# Side-chain changes in a nanobody against a cyanobacterial response regulator

The target was a response regulator receiver protein from Cyanophyceae.

Target sequence: MSLTLVGTVLIVEDSPSELELMSHYLKESGYNVIKTSGAKEALEQAILQNPDAIVTDVVMPGMSGFELCRSLKKNPATQKLPIVICSSKNLEIDRLWAMKQGADVYITKPYTREQLLRAIKSVVI

Starting nanobody, numbered sequentially rather than by an antibody scheme: EVQLVESGGGLVQPGGSLTLSCAASGSSFSAYEFAWYRQAPGKKRELVAGIMSGGDTAYMDSVKGRFTISRDNAKNSVYLQMNSLRAEDTAVYYCAARNDEVSNYIYWGQGTLVTVSS

Computed backbone of the complex, before any changes:
């Protein structure tokens, strides 16, 4: 029996328990997962690893998920990288801010396995 | 610790223009994100436009191209320029503020009435 990886997802989450949960859901579905706990590490890994998509929280110490999105879109090496926002910020304006920053999909916490996987599938293949 | 006072509302003809102002008092104006909301009679309060502390703006589709939000950090003021006004823009307009660390708008003004009628 062999497993075929369907893509590589970089996840950015400063909460260790939330990071592990998201990683678990994605790995169960055949994704290779790169875990990062902050936006600066994520910028470095996005360039180094060239993942198929990134999932990021918004509220994080230092650089926010919105700032991360702007930085990814400014860099030609990462500007095509699909971006999924997964955030507890759930106001209508927060979705507008995410779209303005170049996010492709916005999901709110709490999320289900099915919501996460649907979002990733919509941008990876 | 921020107080918001809207002004500039009034009666205007369809197709006309009006500028709303939101004067903020208190400290740390430059660090706040602001938004304009409106509430028409019998309807839920709805978002109109927002402006980040850094100056980036966003608009609901219903007002995009007609309304412009801006801020002047030196005057501790936020503005909403409303052009090509329509009857459906009739509402009480509210200024709201939050810092980047919270999800909900914490500070709200009392509102200013805009009536678009011939």
């Amino acid at each position: 029996m062999s497993l075929t990886l369907v893509g590589t997802v970089l996840i950015v989450e400063d909460s260790p328990s939330e990071l592990e949960l998201m990683s678990h859901y994605l790995k169960e579905s055949g994704y290779n997962v790169i875990k990062t706990s902050g936006a600066k590490e994520a910028l470095e890994q996005a360039i180094l690893q060239n993942p198929d998509a990134i999932v990021t929280d918004v509220v994080m110490p230092g650089m926010s998920g919105f700032e991360l999105c702007r930085s990814l879109k400014k860099n030609p090496a990462t500007q095509k990288l699909p971006i999924v926002i997964c955030s507890s910020k759930n106001l209508e304006i927060d979705r507008l801010w995410a779209m303005k920053q170049g996010a492709d999909v916005y999901i709110t916490k709490p999320y289900t396995r099915e919501q996460l996987l649907r979002a990733i599938k919509s941008v990876v293949i | 610790e921020v107080q918001l006072v809207e002004s500039g509302g009034g009666l205007v003809q369809p197709g006309g223009s009006l500028t709303l102002s939101c004067a903020a008092s208190g400290s740390s104006f430059s660090a706040y994100e602001f938004a304009w909301y409106r509430q028409a009679p019998g309807k839920k309060r709805e978002l109109v436009a927002g402006i980040m502390s850094g100056g980036d703006t966003a608009y609901m589709d219903s007002v995009k191209g007609r309304f412009t939000i801006s801020r002047d950090n030196a005057k501790n003021s936020v503005y909403l320029q409303m052009n090509s006004l329509r009857a459906e823009d009739t509402a009480v307009y509210y200024c709201a503020a939050r810092n980047d660390e919270v999800s909900n708008y914490i500070y709200w003004g009392q509102g200013t009435l805009v009536t678009v009628s011939s």

Every gain, loss and tie described here was estimated by computation, as was every structure, and none was measured.

## CDR3 and the loop around target Val59

The first step, Glu101→Arg in the binder's CDR3, left predicted affinity about the same. Glutamate had no lasting contact with the target, while arginine formed a hydrogen bond to the backbone of target Met60. The extra bond brought no evident benefit, so the starting design remained the parent sequence, the best design so far and the basis for the next change.

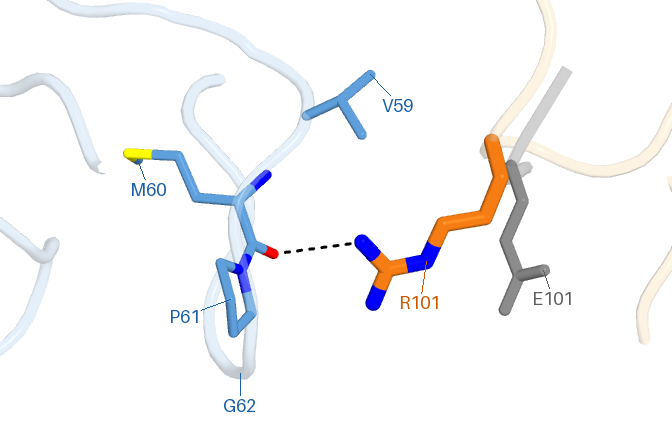
Glu101→Arg beside target Val59, Met60, Pro61 and Gly62, with the old side chain in gray, the new one in orange and target residues in blue. In every panel, a dashed line is a polar contact in that particular model; a bond that most other predictions lack is treated as absent in the text.

Next door, Asp100→Phe increased predicted affinity. The aspartate had only grazed target Lys89. Phenylalanine lay against target Val58, Val59, Ser64 and Phe66 and made a backbone hydrogen bond to Lys89. This largely nonpolar patch probably suited a ring better than a carboxylate, which is costly to pull out of water. Phe100 joined the parent sequence.

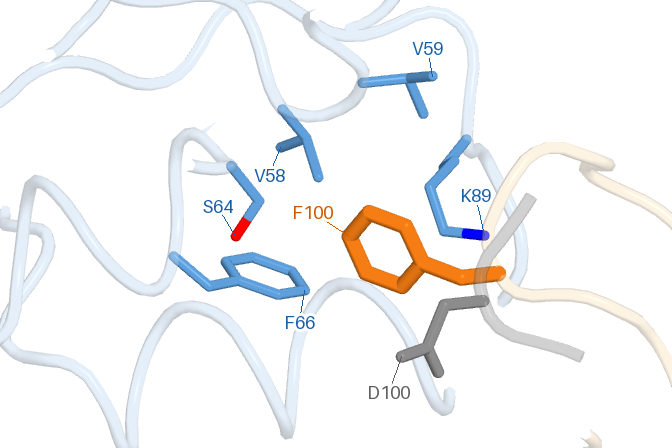
Asp100→Phe with target Val58, Val59, Ser64, Phe66 and Lys89.

## CDR2 and CDR3 around target Trp97 and Phe66

Ile51→Met, in CDR2, came out behind in the prediction. Isoleucine had brushed target Trp97, whereas methionine held no steady contact, and binder Ala58 lost its packing on target Leu96. The stiffer, branched isoleucine may have helped support the shape of CDR2, and it was retained.

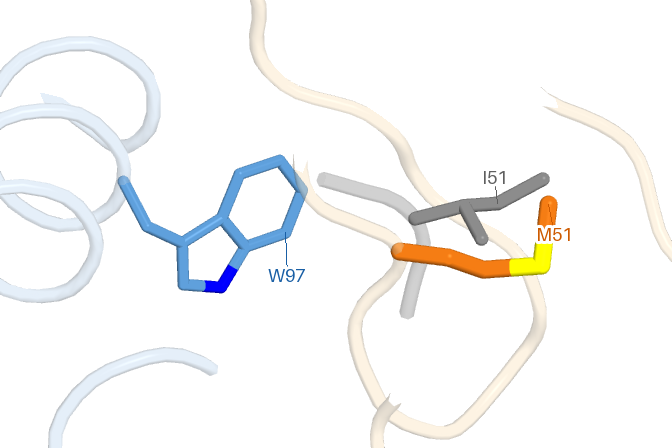
Ile51→Met near target Trp97.

With Phe100→Leu in CDR3, predicted affinity decreased sharply. Leucine kept the backbone hydrogen bond to target Lys89 but gave up the packing on Val58, Val59, Ser64 and Phe66. Added contact between binder Glu33 and target Trp97 did not compensate. Being hydrophobic was apparently not enough here without the reach and flat face of a ring.

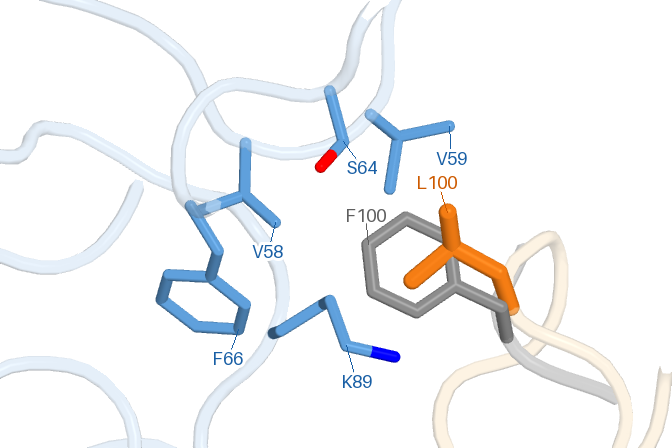
Phe100→Leu with target Val58, Val59, Ser64, Phe66 and Lys89.

Glu101→Arg was then tried with Phe100 in place, and it finished level with the parent sequence in the prediction. In this setting, glutamate and arginine both rested against target Val59. Reversing the charge made little difference, which suggests that the contact did not depend on the charged tip. Glu101 stayed.

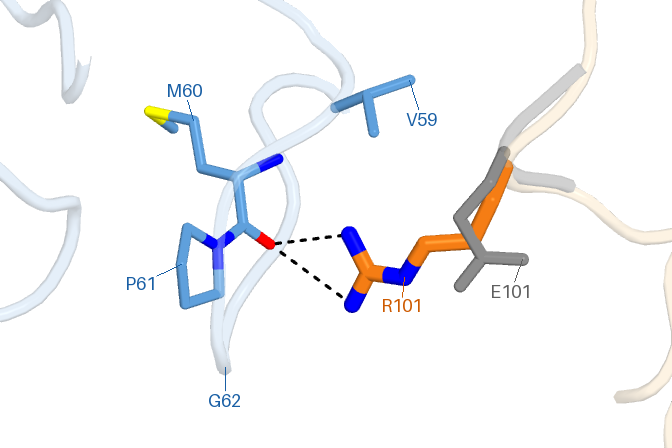
Glu101→Arg alongside target Val59, Met60, Pro61 and Gly62.

## The helix carrying target Leu96, Trp97 and Lys100

Ala58→Leu, in CDR2, came out ahead in the prediction and was carried forward. Both residues touched target Leu96 and Trp97, but the larger leucine presumably covered this hydrophobic helix face more fully. Elsewhere, binder Asp56 gained a salt bridge to target Lys100, which may also have helped, while binder Tyr105 lost contact with target Ile93.

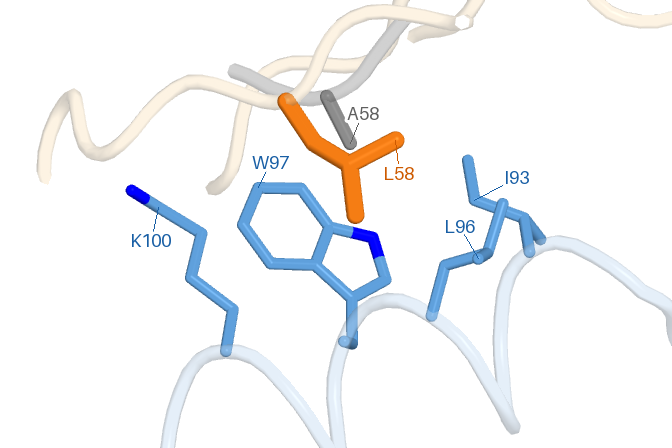
Ala58→Leu against target Ile93, Leu96, Trp97 and Lys100.

The double CDR2 change Gly50→Leu/Asp56→Met caused a large decrease in predicted affinity. Leu50 pressed on target Ile93 and Trp97, which glycine had hardly reached. Met56 still lay on Trp97 and also touched target Arg70, but the salt bridge to target Lys100 was gone.

Neighboring contacts shifted too. Although binder Leu58 now reached target Lys100, binder Thr57 lost its backbone hydrogen bond to that lysine, and binder Met52 left target Phe66. Crowding at position 50 and the missing charge at 56 are both plausible causes, and this step could not separate them. Neither change was kept.

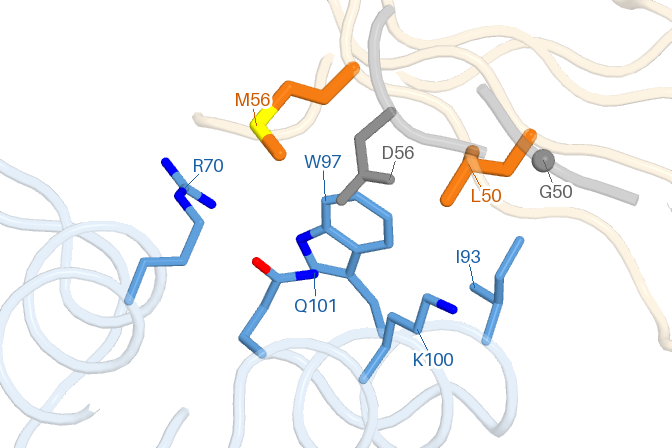
Gly50→Leu/Asp56→Met with target Arg70, Ile93, Trp97, Lys100 and Gln101.

## The nonpolar surface from target Val59 to Leu96

Phe100→Lys in the binder's CDR3 fell far behind in the prediction. The lysine only skimmed target Val59, reproducing neither the ring's packing nor the backbone hydrogen bond to target Lys89. Further along the loop, binder Glu101, Val102 and Tyr105 lost their contacts with target Val59, Lys89 and Leu91, respectively. A charge again seemed ill suited to this patch, and the ring may have been anchoring the rest of CDR3.

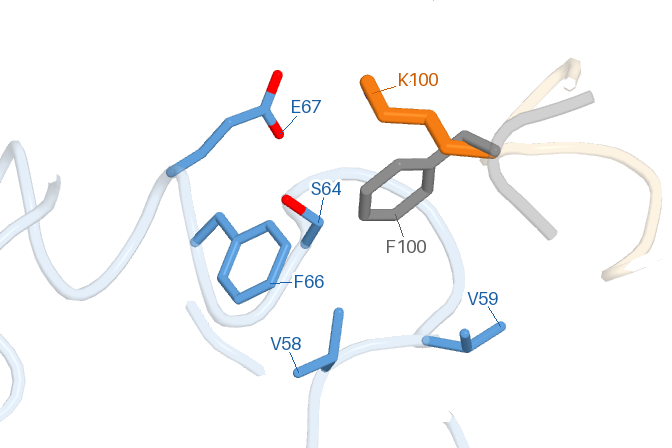
Binder Phe100→Lys with target Val58, Val59, Ser64, Phe66 and Glu67.

In CDR2, Leu58→Phe decreased predicted affinity by a wide margin. Phenylalanine met target Leu96 and Trp97 just as leucine had, so its own contacts did not explain the result. Further away, binder Asp56 switched its salt bridge from target Lys100 to Arg70, and binder Val102 lost its backbone hydrogen bond to target Lys89. Binder Glu33 also came close to the similarly charged target Asp94. The rigid ring may have nudged the whole nanobody into a poorer fit.

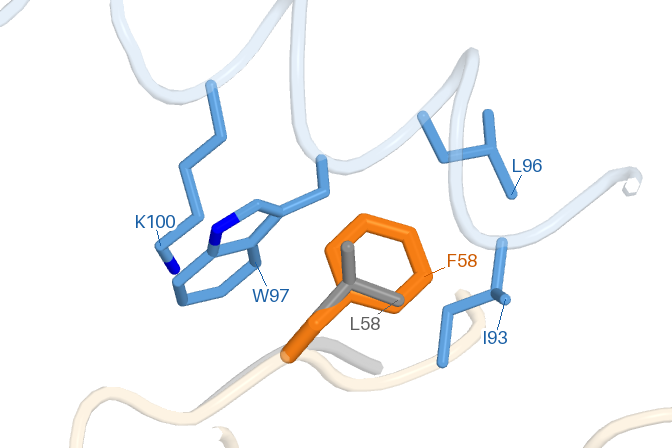
Leu58→Phe against target Ile93, Leu96, Trp97 and Lys100.

Another CDR2 change, Met52→Lys, came out behind the parent sequence in the prediction. Methionine had spanned target Phe66 and Trp97, while lysine touched only Trp97, and binder Glu33 again approached target Asp94. The two side chains are similarly long and flexible, but the uncharged one was probably more at home between these aromatic rings.

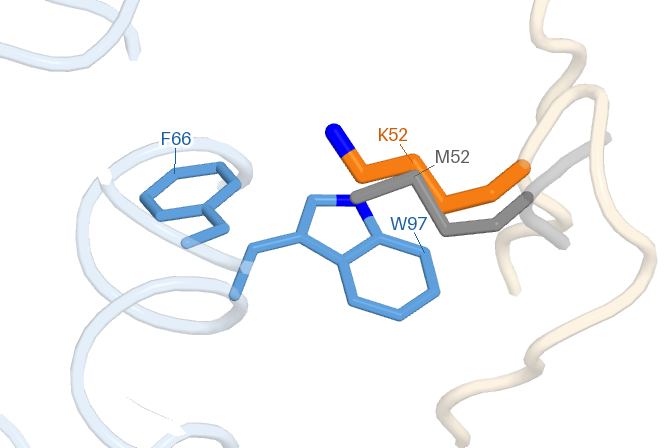
Met52→Lys with target Phe66 and Trp97.

Predicted affinity dropped steeply with Leu58→Trp/Ser103→Thr, which altered CDR2 and CDR3 together. In the parent sequence, Leu58 sat on target Leu96 and Trp97, and Ser103 hydrogen-bonded to the backbone of target Ser88. The variant could not be placed reliably on the target, so its contacts were unknown. Too much bulk at position 58 would fit the phenylalanine result, but the threonine could also have contributed. Both changes were discarded.

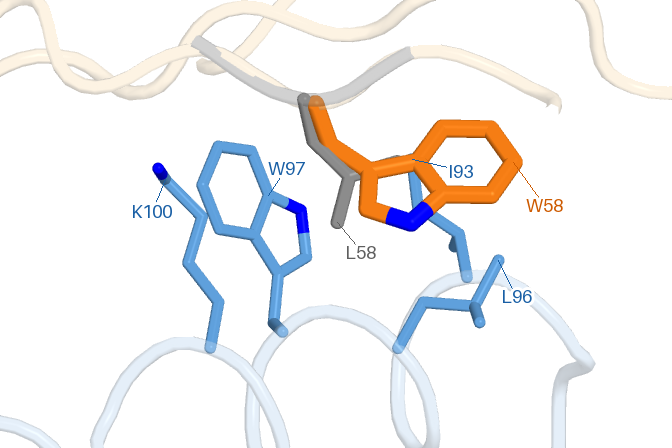
Leu58→Trp, with the variant laid onto the parent's pose, beside target Ile93, Leu96, Trp97 and Lys100.

Shortening a CDR3 side chain with Glu101→Asp made no appreciable difference to predicted affinity. Aspartate leaned on target Val59, as glutamate and arginine had. The position appeared tolerant of both length and charge among these residues, and the parent sequence kept its glutamate.

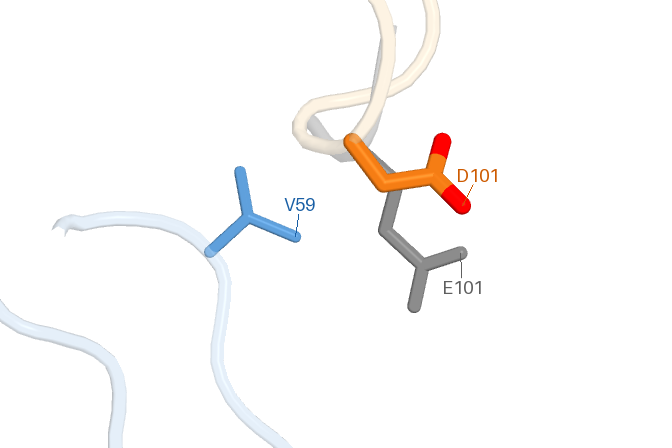
Glu101→Asp next to target Val59.

## CDR2 between target Trp97 and Arg70

Gly50→Ala/Gly54→Asp increased predicted affinity, and both CDR2 changes entered the parent sequence. Ala50 set its methyl group against target Trp97, where glycine had made only glancing contact. Position 54 had held no steady contact, but as aspartate it formed a salt bridge with target Arg70, despite lying near the negative target Glu67.

Around them, binder Asp56 gained a salt bridge to Arg70 and a hydrogen bond to target Gln101, and binder Glu33 gained a hydrogen bond to Trp97. Some CDR3 contacts were lost, including that of Phe100 with target Ser64. The benefit could have come from closer packing, from the added charge pairing or from replacing flexible glycines. Neither change was tested alone.

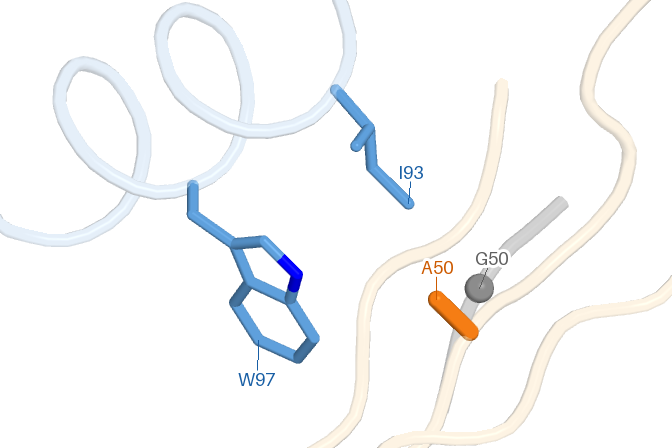
Gly50→Ala with target Ile93 and Trp97.

## Polar contacts around target Lys89 and Arg70

Adding a hydroxyl to the CDR3 ring, Phe100→Tyr, decreased predicted affinity. Tyrosine matched the contacts that phenylalanine made in this parent sequence, lying against target Val58, Phe66 and Lys89 and keeping the backbone hydrogen bond. The visible losses were elsewhere: binder Asp56 no longer paired with target Arg70, and binder Arg98 came away from target Leu91. The hydroxyl may have been awkward to accommodate, though the ring's own contacts offered no explanation.

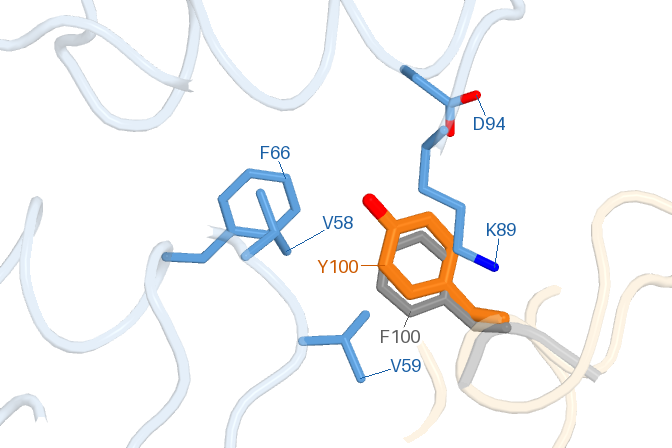
Phe100→Tyr with target Val58, Val59, Phe66, Lys89 and Asp94.

Asn104→Ser, further along CDR3, came out behind in the prediction. Asparagine had hydrogen-bonded to the backbone of target Ser88 and to Lys89 and Asn90, while also resting on Lys89. Serine was left with a faint touch on Lys89. An amide can donate and accept hydrogen bonds through separate atoms, and the shorter serine probably could not span the same partners.

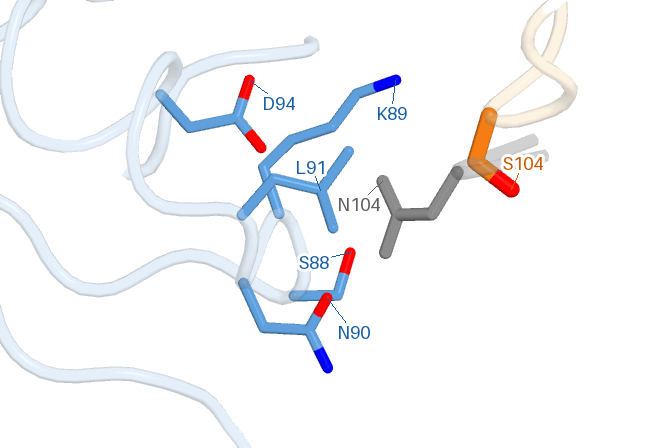
Asn104→Ser with target Ser88, Lys89, Asn90, Leu91 and Asp94.

Predicted affinity decreased with Asp54→Asn in CDR2. The neutral asparagine escaped the like-charge approach to target Glu67, but it lost the salt bridge to Arg70 and found no stable contact in its place. Binder Asp56 also lost its links to target Lys100 and Gln101. Since aspartate and asparagine are nearly the same size, the negative charge was probably what mattered, and Asp54 stayed.

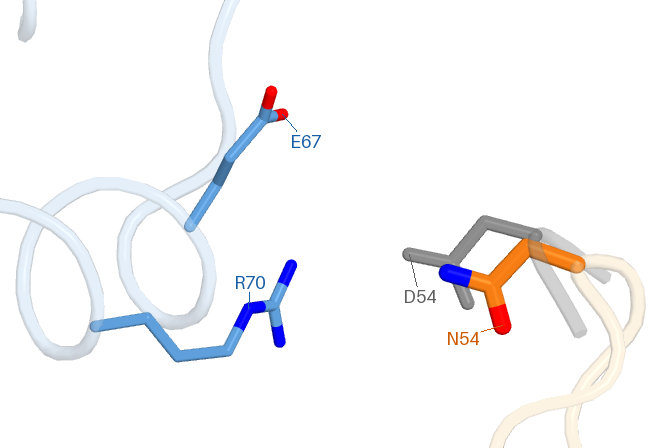
Asp54→Asn with target Glu67 and Arg70.

## The whole interface

The best design of the series carried Gly50→Ala/Gly54→Asp/Ala58→Leu/Asp100→Phe. It came out far ahead of the starting nanobody in the prediction, and its interface was modelled with confidence.

Its sequence: EVQLVESGGGLVQPGGSLTLSCAASGSSFSAYEFAWYRQAPGKKRELVAAIMSDGDTLYMDSVKGRFTISRDNAKNSVYLQMNSLRAEDTAVYYCAARNFEVSNYIYWGQGTLVTVSS

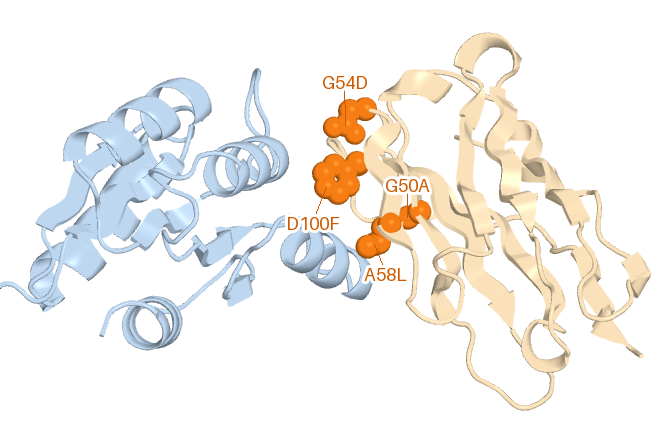
The whole final complex, with the target in pale blue, the binder in pale orange and the side chains that differ from the start as orange spheres.

In the binder's CDR3, the predictions favored phenylalanine at position 100, set against target Val58, Phe66 and Lys89. Aspartate and tyrosine did worse there, and leucine and lysine much worse. They also favored asparagine over serine at 104, where it hydrogen-bonded to the target loop from Ser88 to Asn90. Position 101 accepted glutamate, aspartate and arginine about equally.

In CDR2, the predictions favored nonpolar side chains of fitting size around target Trp97: leucine at 58, methionine at 52 and alanine at 50, although the alanine was only tested as part of a pair. Isoleucine was preferred to methionine at 51. Beside this patch, target Arg70 and Lys100 were best met by aspartates at binder positions 54 and 56, with the more direct evidence at 54. Binder Glu33 bonded to target Trp97 and binder Arg98 paired with target Asp94, but neither was varied.

On these predictions, a binder for this target should avoid a charge at positions 52 and 100, an aromatic ring at 58 and the loss of the acidic groups facing Arg70 and Lys100 on the target.